# Fitting a nanobody around a tryptophan of HisH

A tryptophan, with its broad two-ring side chain, lies on a strand at this site on HisH, a subunit of imidazole glycerol phosphate synthase from Candidatus Beckwithbacteria. The binder is a nanobody. Every structure and outcome here is a computed estimate, presumably sensible but never measured.

Target sequence: MKIAVIDYGAGNLFSVRRALEAVGAKFEITESAAKLTQAEKLILPGVGAFADGMRGLKKRRLVKPIRNEVKKGKPILGICLGLQLLMEEGFEFGKHEGLGLIEGKTDKIITSEKLPQIGWNQIKKQHDSLLLKGVADKEFFYFVHSFVIRPKKKPVVAATTNYGGDEFCSVVNFKNIYGTQFHPEKSGTEGLKIYQNFKNIKL

Starting nanobody: QVQLQESGGGLVQPGGSLRLSCAASGDVGSLNNVGWYRQSPGKQRELVATIDLELGIPHVYSVKGRFTISRENAKNAWYLQMNSLKPEDTGVYYCHALVNYITESWGQGTQVTVSS

The two are predicted to dock like this:
Amino acid sequence: MKIAVIDYGAGNLFSVRRALEAVGAKFEITESAAKLTQAEKLILPGVGAFADGMRGLKKRRLVKPIRNEVKKGKPILGICLGLQLLMEEGFEFGKHEGLGLIEGKTDKIITSEKLPQIGWNQIKKQHDSLLLKGVADKEFFYFVHSFVIRPKKKPVVAATTNYGGDEFCSVVNFKNIYGTQFHPEKSGTEGLKIYQNFKNIKL
Amino acid sequence: QVQLQESGGGLVQPGGSLRLSCAASGDVGSLNNVGWYRQSPGKQRELVATIDLELGIPHVYSVKGRFTISRENAKNAWYLQMNSLKPEDTGVYYCHALVNYITESWGQGTQVTVSS
């Protein structure tokens, strides 16, 4: 029942803490690999550049522990930057290796519209996901990002969002791997459902 | 707790203008996002406009080009300016606020009727 919120120096952890408290989750914010092993579920939050996020994880020696725990079946929820880091590679200011938990890459939104996308935008559900239980199709969530994930395999994509003509993956669900490009901790009541659903996932 | 009160609704002829006001009271220091929704007869409530208070950025989601949203920091108030009104804009308009990003507060609604 205990969630480890991974602190790698890139996170807006206050809002994530508030959201987890609001749904009555048991959690711990930690930089410790041992705590990740002890936890039942992982949250990888974060904001900022792909390379800085990977650097923060490497500095704390968290890359291998995260990979190992997730490959063993431990649920993980990646949020914004945290979702992007789950990919094999990212292309923000050059090519950078990611956690490699999802086949594909993190790359820039393809649009003539202003970047970053800042504001509320809808999701289109693609298939059922425990993460989206009780969330209506075309529901609004808060986005702030210039980069998106491009998974290679379509079943990974639980929901999409359109911005400026780019229909990108905004929700991932593949086995024990979950993620959102939006910030559910800043998206009001509908955002809390995401945290509630993740909390309630049975192992 | 944050309480919201709308004002400025009413009856207006097509092509006319209205300015809706929302006044916030209570724990207003925790507001993160503010905005307006509307509900037309027989339709679902829809998002009209928001202001991201952290970044100071307004967004208009419905009725672009005719509606604008603005804020007056000193009064904890925000406004929906509605120009070139059409009968299809008739409905109940609700102000809305996010408090600490996760708690939602709603006004009771103000009626806007656009009719000859």

Numbering is sequential along each chain and follows no antibody scheme. The target's tryptophan is W120, and the site also includes strand residues I118, Y142 and V144, the loop from E185 to G188, and helix residues R18, T189 and L192. Every swap is in the binder, and each variant is compared with the parent, the best design up to that point.

## W120 and the CDR1 loop

The binder's N33, in CDR1, rests against the target's W120. What does N33M do?

Result: The variant ranks worse. Methionine reaches the target's Y142 as well as W120, so the contacts do not explain the setback.

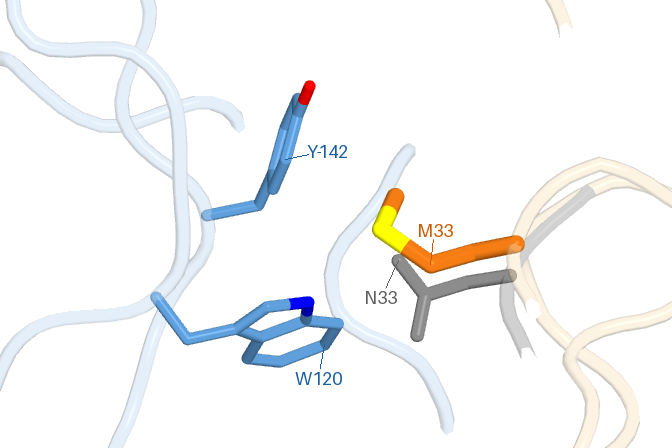
N33M beside target W120 and Y142, with the old side chain gray, the new one orange and target residues blue. Here and below, any dashes link polar atoms that lie close in one sampled model; the text follows the consensus of the predictions, so the two can differ.

G29, also in CDR1, has no lasting contact with the target. How does G29S fare?

Result: The ranking hardly moves. Serine stays clear of the target too, and the binder's H59 loses its contact with target G119 at no evident cost.

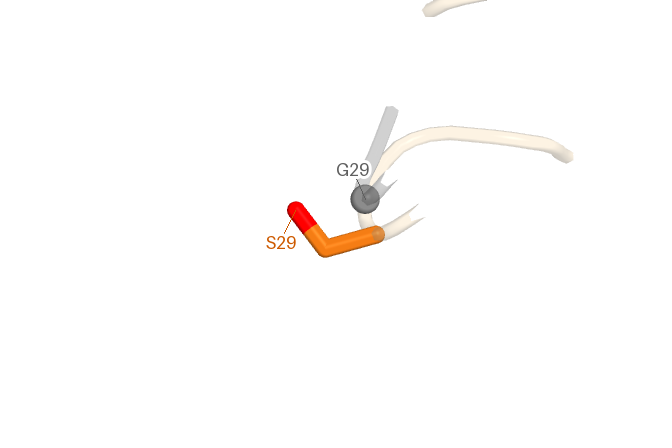
G29S, with no target residue near enough to draw.

L98, in CDR3, lies against the target's W120. What follows from L98H?

Result: The modelled interface deteriorates sharply, and no reliable binding arrangement is predicted. Histidine is more polar than leucine and probably suits this nonpolar contact poorly.

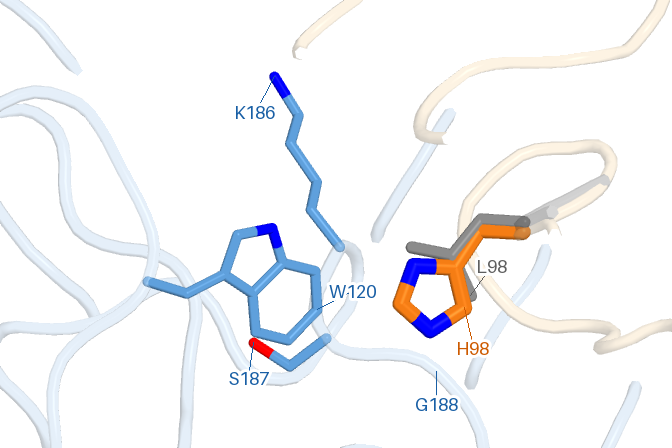
L98H with target W120, K186, S187 and G188.

## CDR2 and the region around T189

P58 in CDR2 makes no steady contact, while E104 in CDR3 hydrogen-bonds to the backbone and side chain of target T189. What about P58E/E104D?

Result: The modelled interface improves, and this variant becomes the parent. D104 keeps the T189 bonds and E58 remains off the target. The binder's I102 gains target A19, while D52 loses its snug fit against Y142 and H59 leaves G119. A shorter acid may hold the bonds with less flexibility, but neither swap is tested alone.

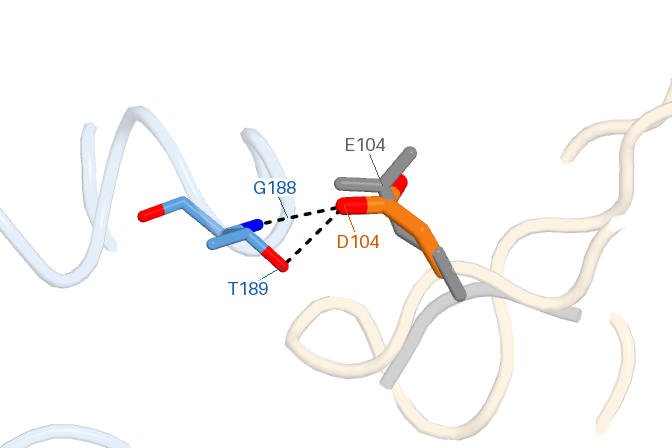
E104D with target G188 and T189.

The binder's D52 hydrogen-bonds to Y142, I57 touches I118, L98 touches W120 and D104 bonds to T189. How does D52G/I57T/L98T/D104T rank?

Result: It ranks far worse, with no dependable placement on the target. Two acids disappear and two nonpolar side chains become smaller and more polar, so the blame cannot be assigned.

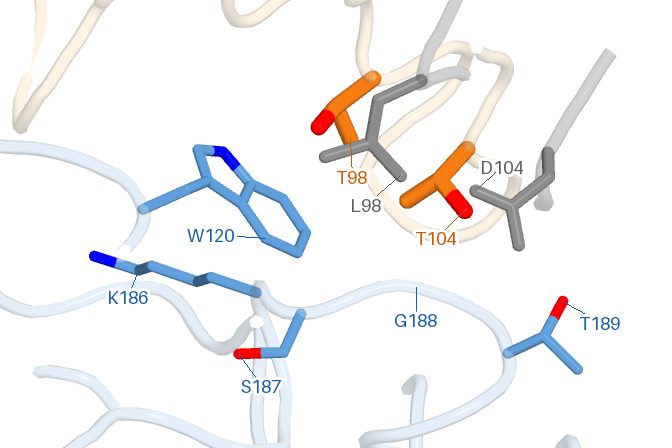
D104T and L98T with target W120, K186, S187, G188 and T189.

L55 in CDR2 leans on the target's I118, and L98 on W120. What happens with L55Y/L98R?

Result: The modelled interface deteriorates greatly. Y55 still meets I118, R98 spans W120, S187 and G188, and D52 again fits against Y142. Burying a charge near the target's tryptophan and K186 may be costly, though the tyrosine could also contribute.

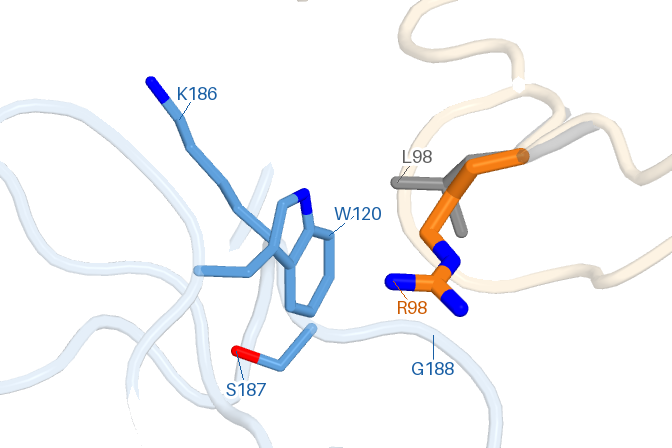
L98R with target W120, K186, S187 and G188.

## The K186 loop and the tryptophan ring

In this parent, N33 touches and hydrogen-bonds to W120, I57 contacts I118, and H59 bonds to the I118 backbone. Y101 in CDR3 lies along target K186 and forms a backbone-to-backbone hydrogen bond with G188. What does N33Y/I57L/H59Y/Y101Q do?

Result: This variant ranks much worse, and its position on the target is uncertain. Crowding at 33 or loss of the ring at 101 could be responsible, but the swaps are not separated.

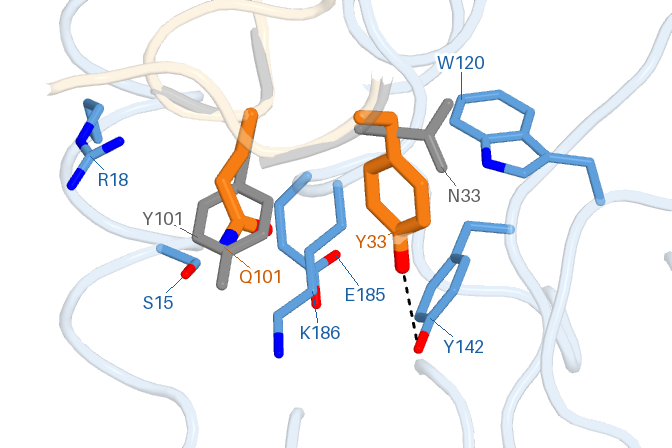
Y101Q and N33Y with target S15, R18, W120, Y142, E185 and K186.

Y101 meets the target's K186 with its side chain and G188 with its backbone. What is the effect of Y101G alone?

Result: The modelled interface deteriorates severely, leaving no trustworthy complex. Glycine can still make backbone bonds, which suggests that the ring is needed to cover the lysine's hydrocarbon stem or to steady CDR3.

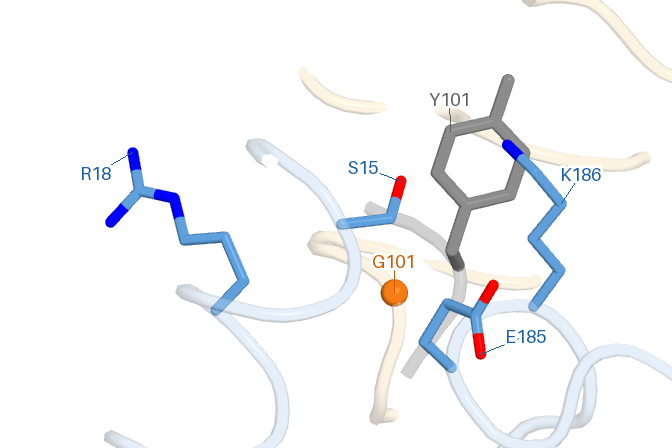
Y101G with target S15, R18, E185 and K186.

N33 hydrogen-bonds to the target's W120, and D104 to T189. How does N33L/D104I fare?

Result: It ranks far worse, and the prediction settles on no clear arrangement. Neither new side chain can hydrogen-bond, which may matter, though their separate costs are unknown.

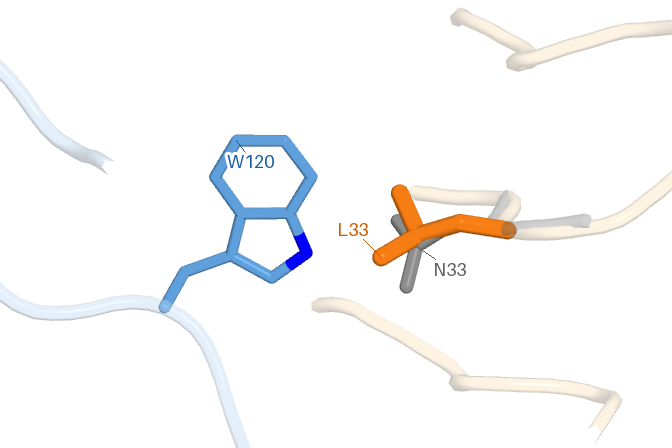
N33L near target W120, with the variant laid onto the parent's pose.

The binder's N33 both touches and bonds to W120. What does N33S change?

Result: The rank is about the same, and the parent stays. Serine only grazes W120, so the asparagine's hydrogen bond appears dispensable here.

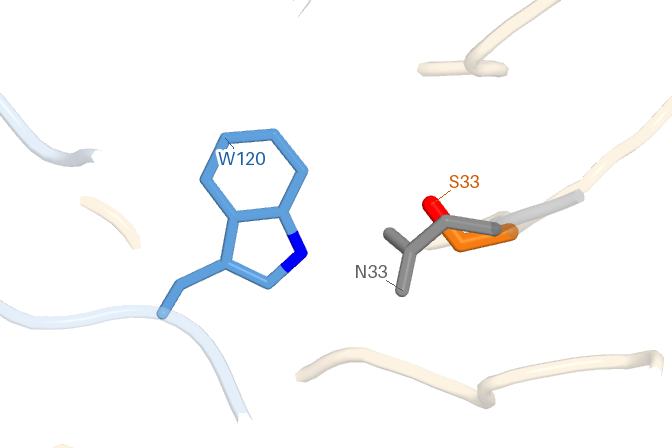
N33S beside target W120.

## CDR1 and the I118 strand

S30 in CDR1 has no steady contact, N33 bonds to W120, I57 rests on I118, and H59 bonds to the I118 backbone. What comes of S30G/N33M/I57S/H59V?

Result: The variant ranks better and is the new parent. M33 lies against W120 and Y142, S57 and V59 only brush I118, and G30 stays off the target. The binder's D52 fits against Y142, L55 reaches V144 and L98 reaches G188. Since N33M alone ranks worse in the starting design, its effect seems to depend on context. Smaller CDR2 residues may let the binder settle differently.

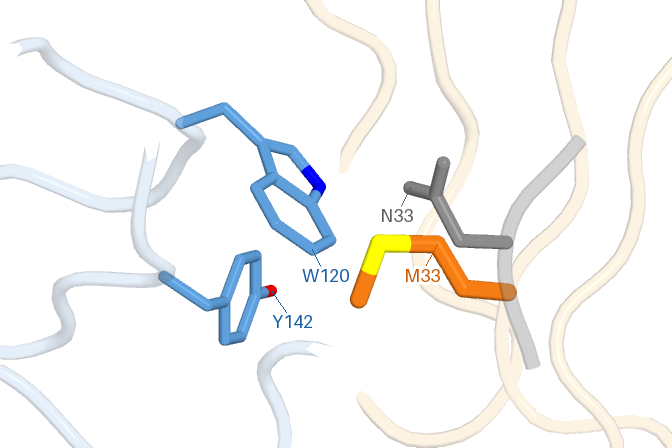
N33M with target W120 and Y142.

M33 now bridges the target's W120 and Y142, and D104 bonds to T189. What about M33N/D104Q?

Result: The modelled interface deteriorates markedly. N33 hydrogen-bonds to W120, but Q104 scarcely reaches T189. Although S57 moves closer to I118, the binder's L47 loses W120, L55 loses V144 and L98 loses G188. The binder probably shifts, and either swap could be the cause.

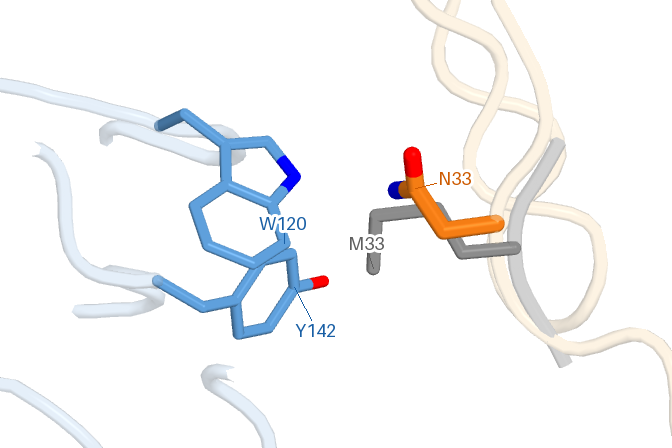
M33N with target W120 and Y142.

N32 in CDR1 makes no lasting contact with the target. How does N32S rank?

Result: It ranks better, and the swap is carried into the parent. S32 does not engage the target either, and framework residue L47 loses target F140. The contacts do not account for the gain, which might come from the shape of CDR1.

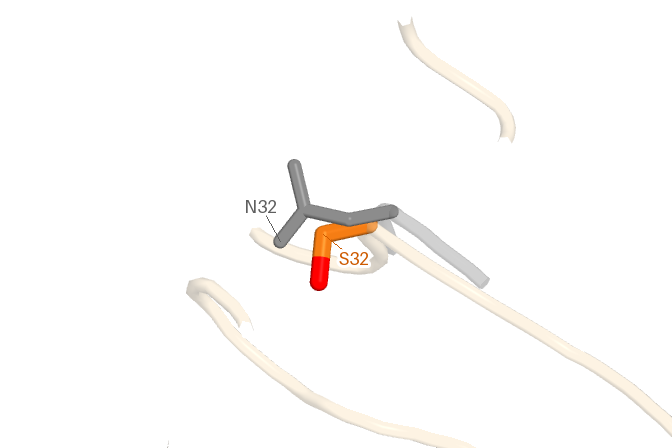
N32S, with no target residue near enough to draw.

## The R18 helix, Y142 and V144

M33 contacts W120 and Y142, T50 in CDR2 grazes W120, Y101 meets K186 and G188, and I102 in CDR3 nestles against target R18 and L192. What does M33T/T50G/Y101Q/I102H do?

Result: The variant ranks far worse, with no credible docking predicted. Nonpolar surface is lost at several places at once, which probably matters, but no single swap can be blamed.

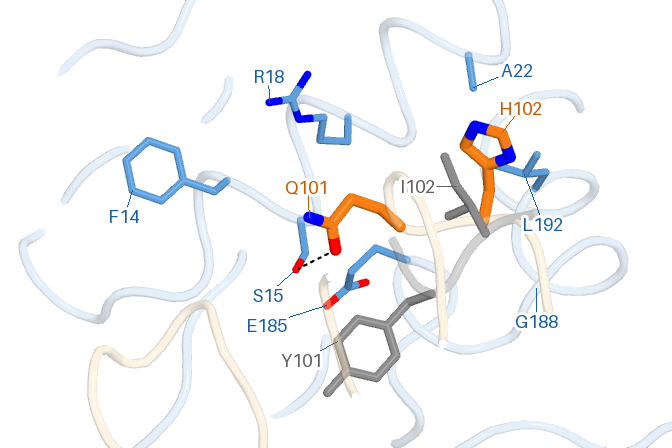
I102H and Y101Q with target F14, S15, R18, A22, E185, G188 and L192.

M33 touches the target's W120 and Y142, while D52 lies against Y142 and hydrogen-bonds to it. What follows from M33Y/D52T?

Result: A steep deterioration of the modelled interface follows, and the binder cannot be placed with confidence. A rigid ring may fit less well than flexible methionine, or threonine may be unable to replace the acid's bond.

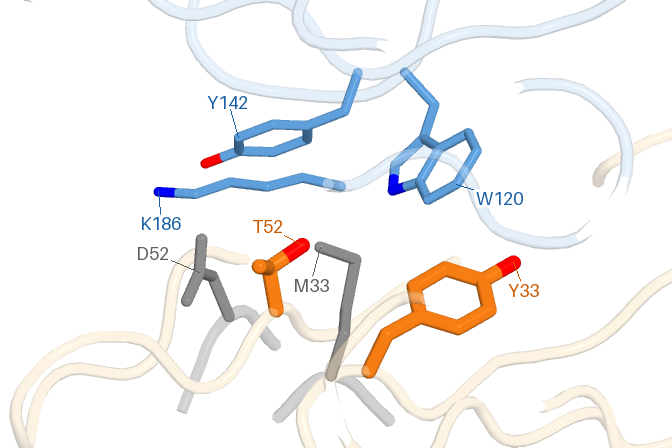
M33Y and D52T with target W120, Y142 and K186.

L55 rests on the target's V144, and S57 is just within reach of I118. How does L55D/S57T fare?

Result: It ranks much worse. T57 and V59 fit against I118, and I102 gains a backbone bond to T189, but D55 drifts off the target and D52 loses Y142 altogether. A charge probably suits the nonpolar V144 poorly and may repel the binder's own D52, though L55D is not isolated.

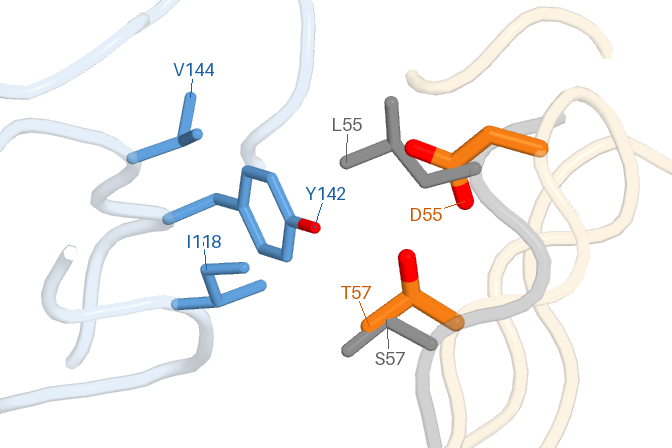
L55D and S57T with target I118, Y142 and V144.

## CDR3 between W120 and K186

L98 sits against the target's W120 and G188. What does L98F do?

Result: The rank is essentially unchanged, so the parent is kept. F98 makes the same contacts and S57 draws closer to I118, while D104 loses its T189 bonds. This spot appears to accept a larger nonpolar residue, and those bonds are not indispensable in every setting.

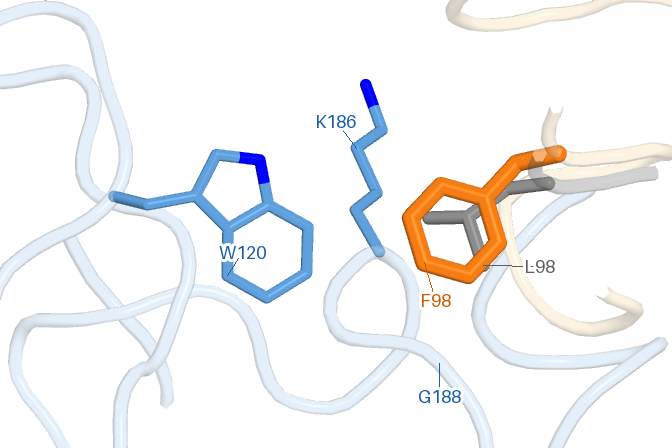
L98F with target W120, K186 and G188.

S57 brushes the target's I118, and Y101 meets K186 and G188. What about S57A/Y101F?

Result: The variant ranks level with the parent, which stays. A57 fits against I118, F101 keeps the tyrosine's contacts, and the binder's E54 gains a salt bridge to K186. The ring at 101 seems to matter more than its hydroxyl.

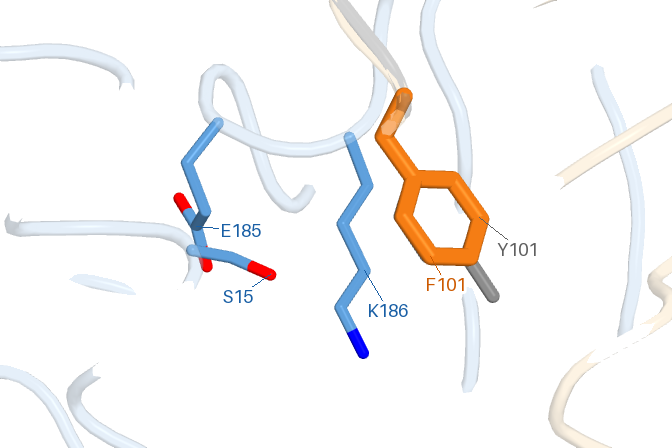
Y101F with target S15, E185 and K186.

## The whole interface

The best design carries S30G/N32S/N33M/I57S/P58E/H59V/E104D. It ranks far better than the start, and its interface is predicted with confidence.

Final nanobody: QVQLQESGGGLVQPGGSLRLSCAASGDVGGLSMVGWYRQSPGKQRELVATIDLELGSEVVYSVKGRFTISRENAKNAWYLQMNSLKPEDTGVYYCHALVNYITDSWGQGTQVTVSS

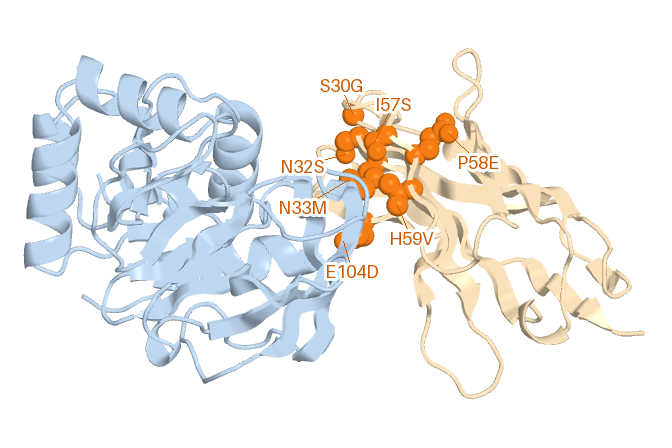
The final complex, with the target pale blue, the binder pale orange and side chains that differ from the start as orange spheres.

## What this target wants

The predictions favor nonpolar cover around the target's W120, supplied by the binder's M33, L47, Y61 and L98, with Y61 also bonding to the W120 backbone. Position 98 takes leucine or phenylalanine, whereas every variant with a polar or charged residue there ranks far worse. Methionine at 33 also reaches Y142, but appears to suit only some backgrounds.

In CDR3 they favor an aromatic ring at 101 against target K186, with a backbone bond to G188. N100 and the nonpolar I102 meet R18, and I102 also covers L192. An acid at 104 facing T189 and D52 facing Y142 look worth keeping, as does L55 against V144, although the evidence for these comes from combined swaps. Small residues at 57 and 59 are tolerated beside I118.

The predictions argue against stripping the ring from 101, putting polarity at 98 or charge at 55, and replacing several of these core contacts together. Added contacts alone do not ensure a better rank.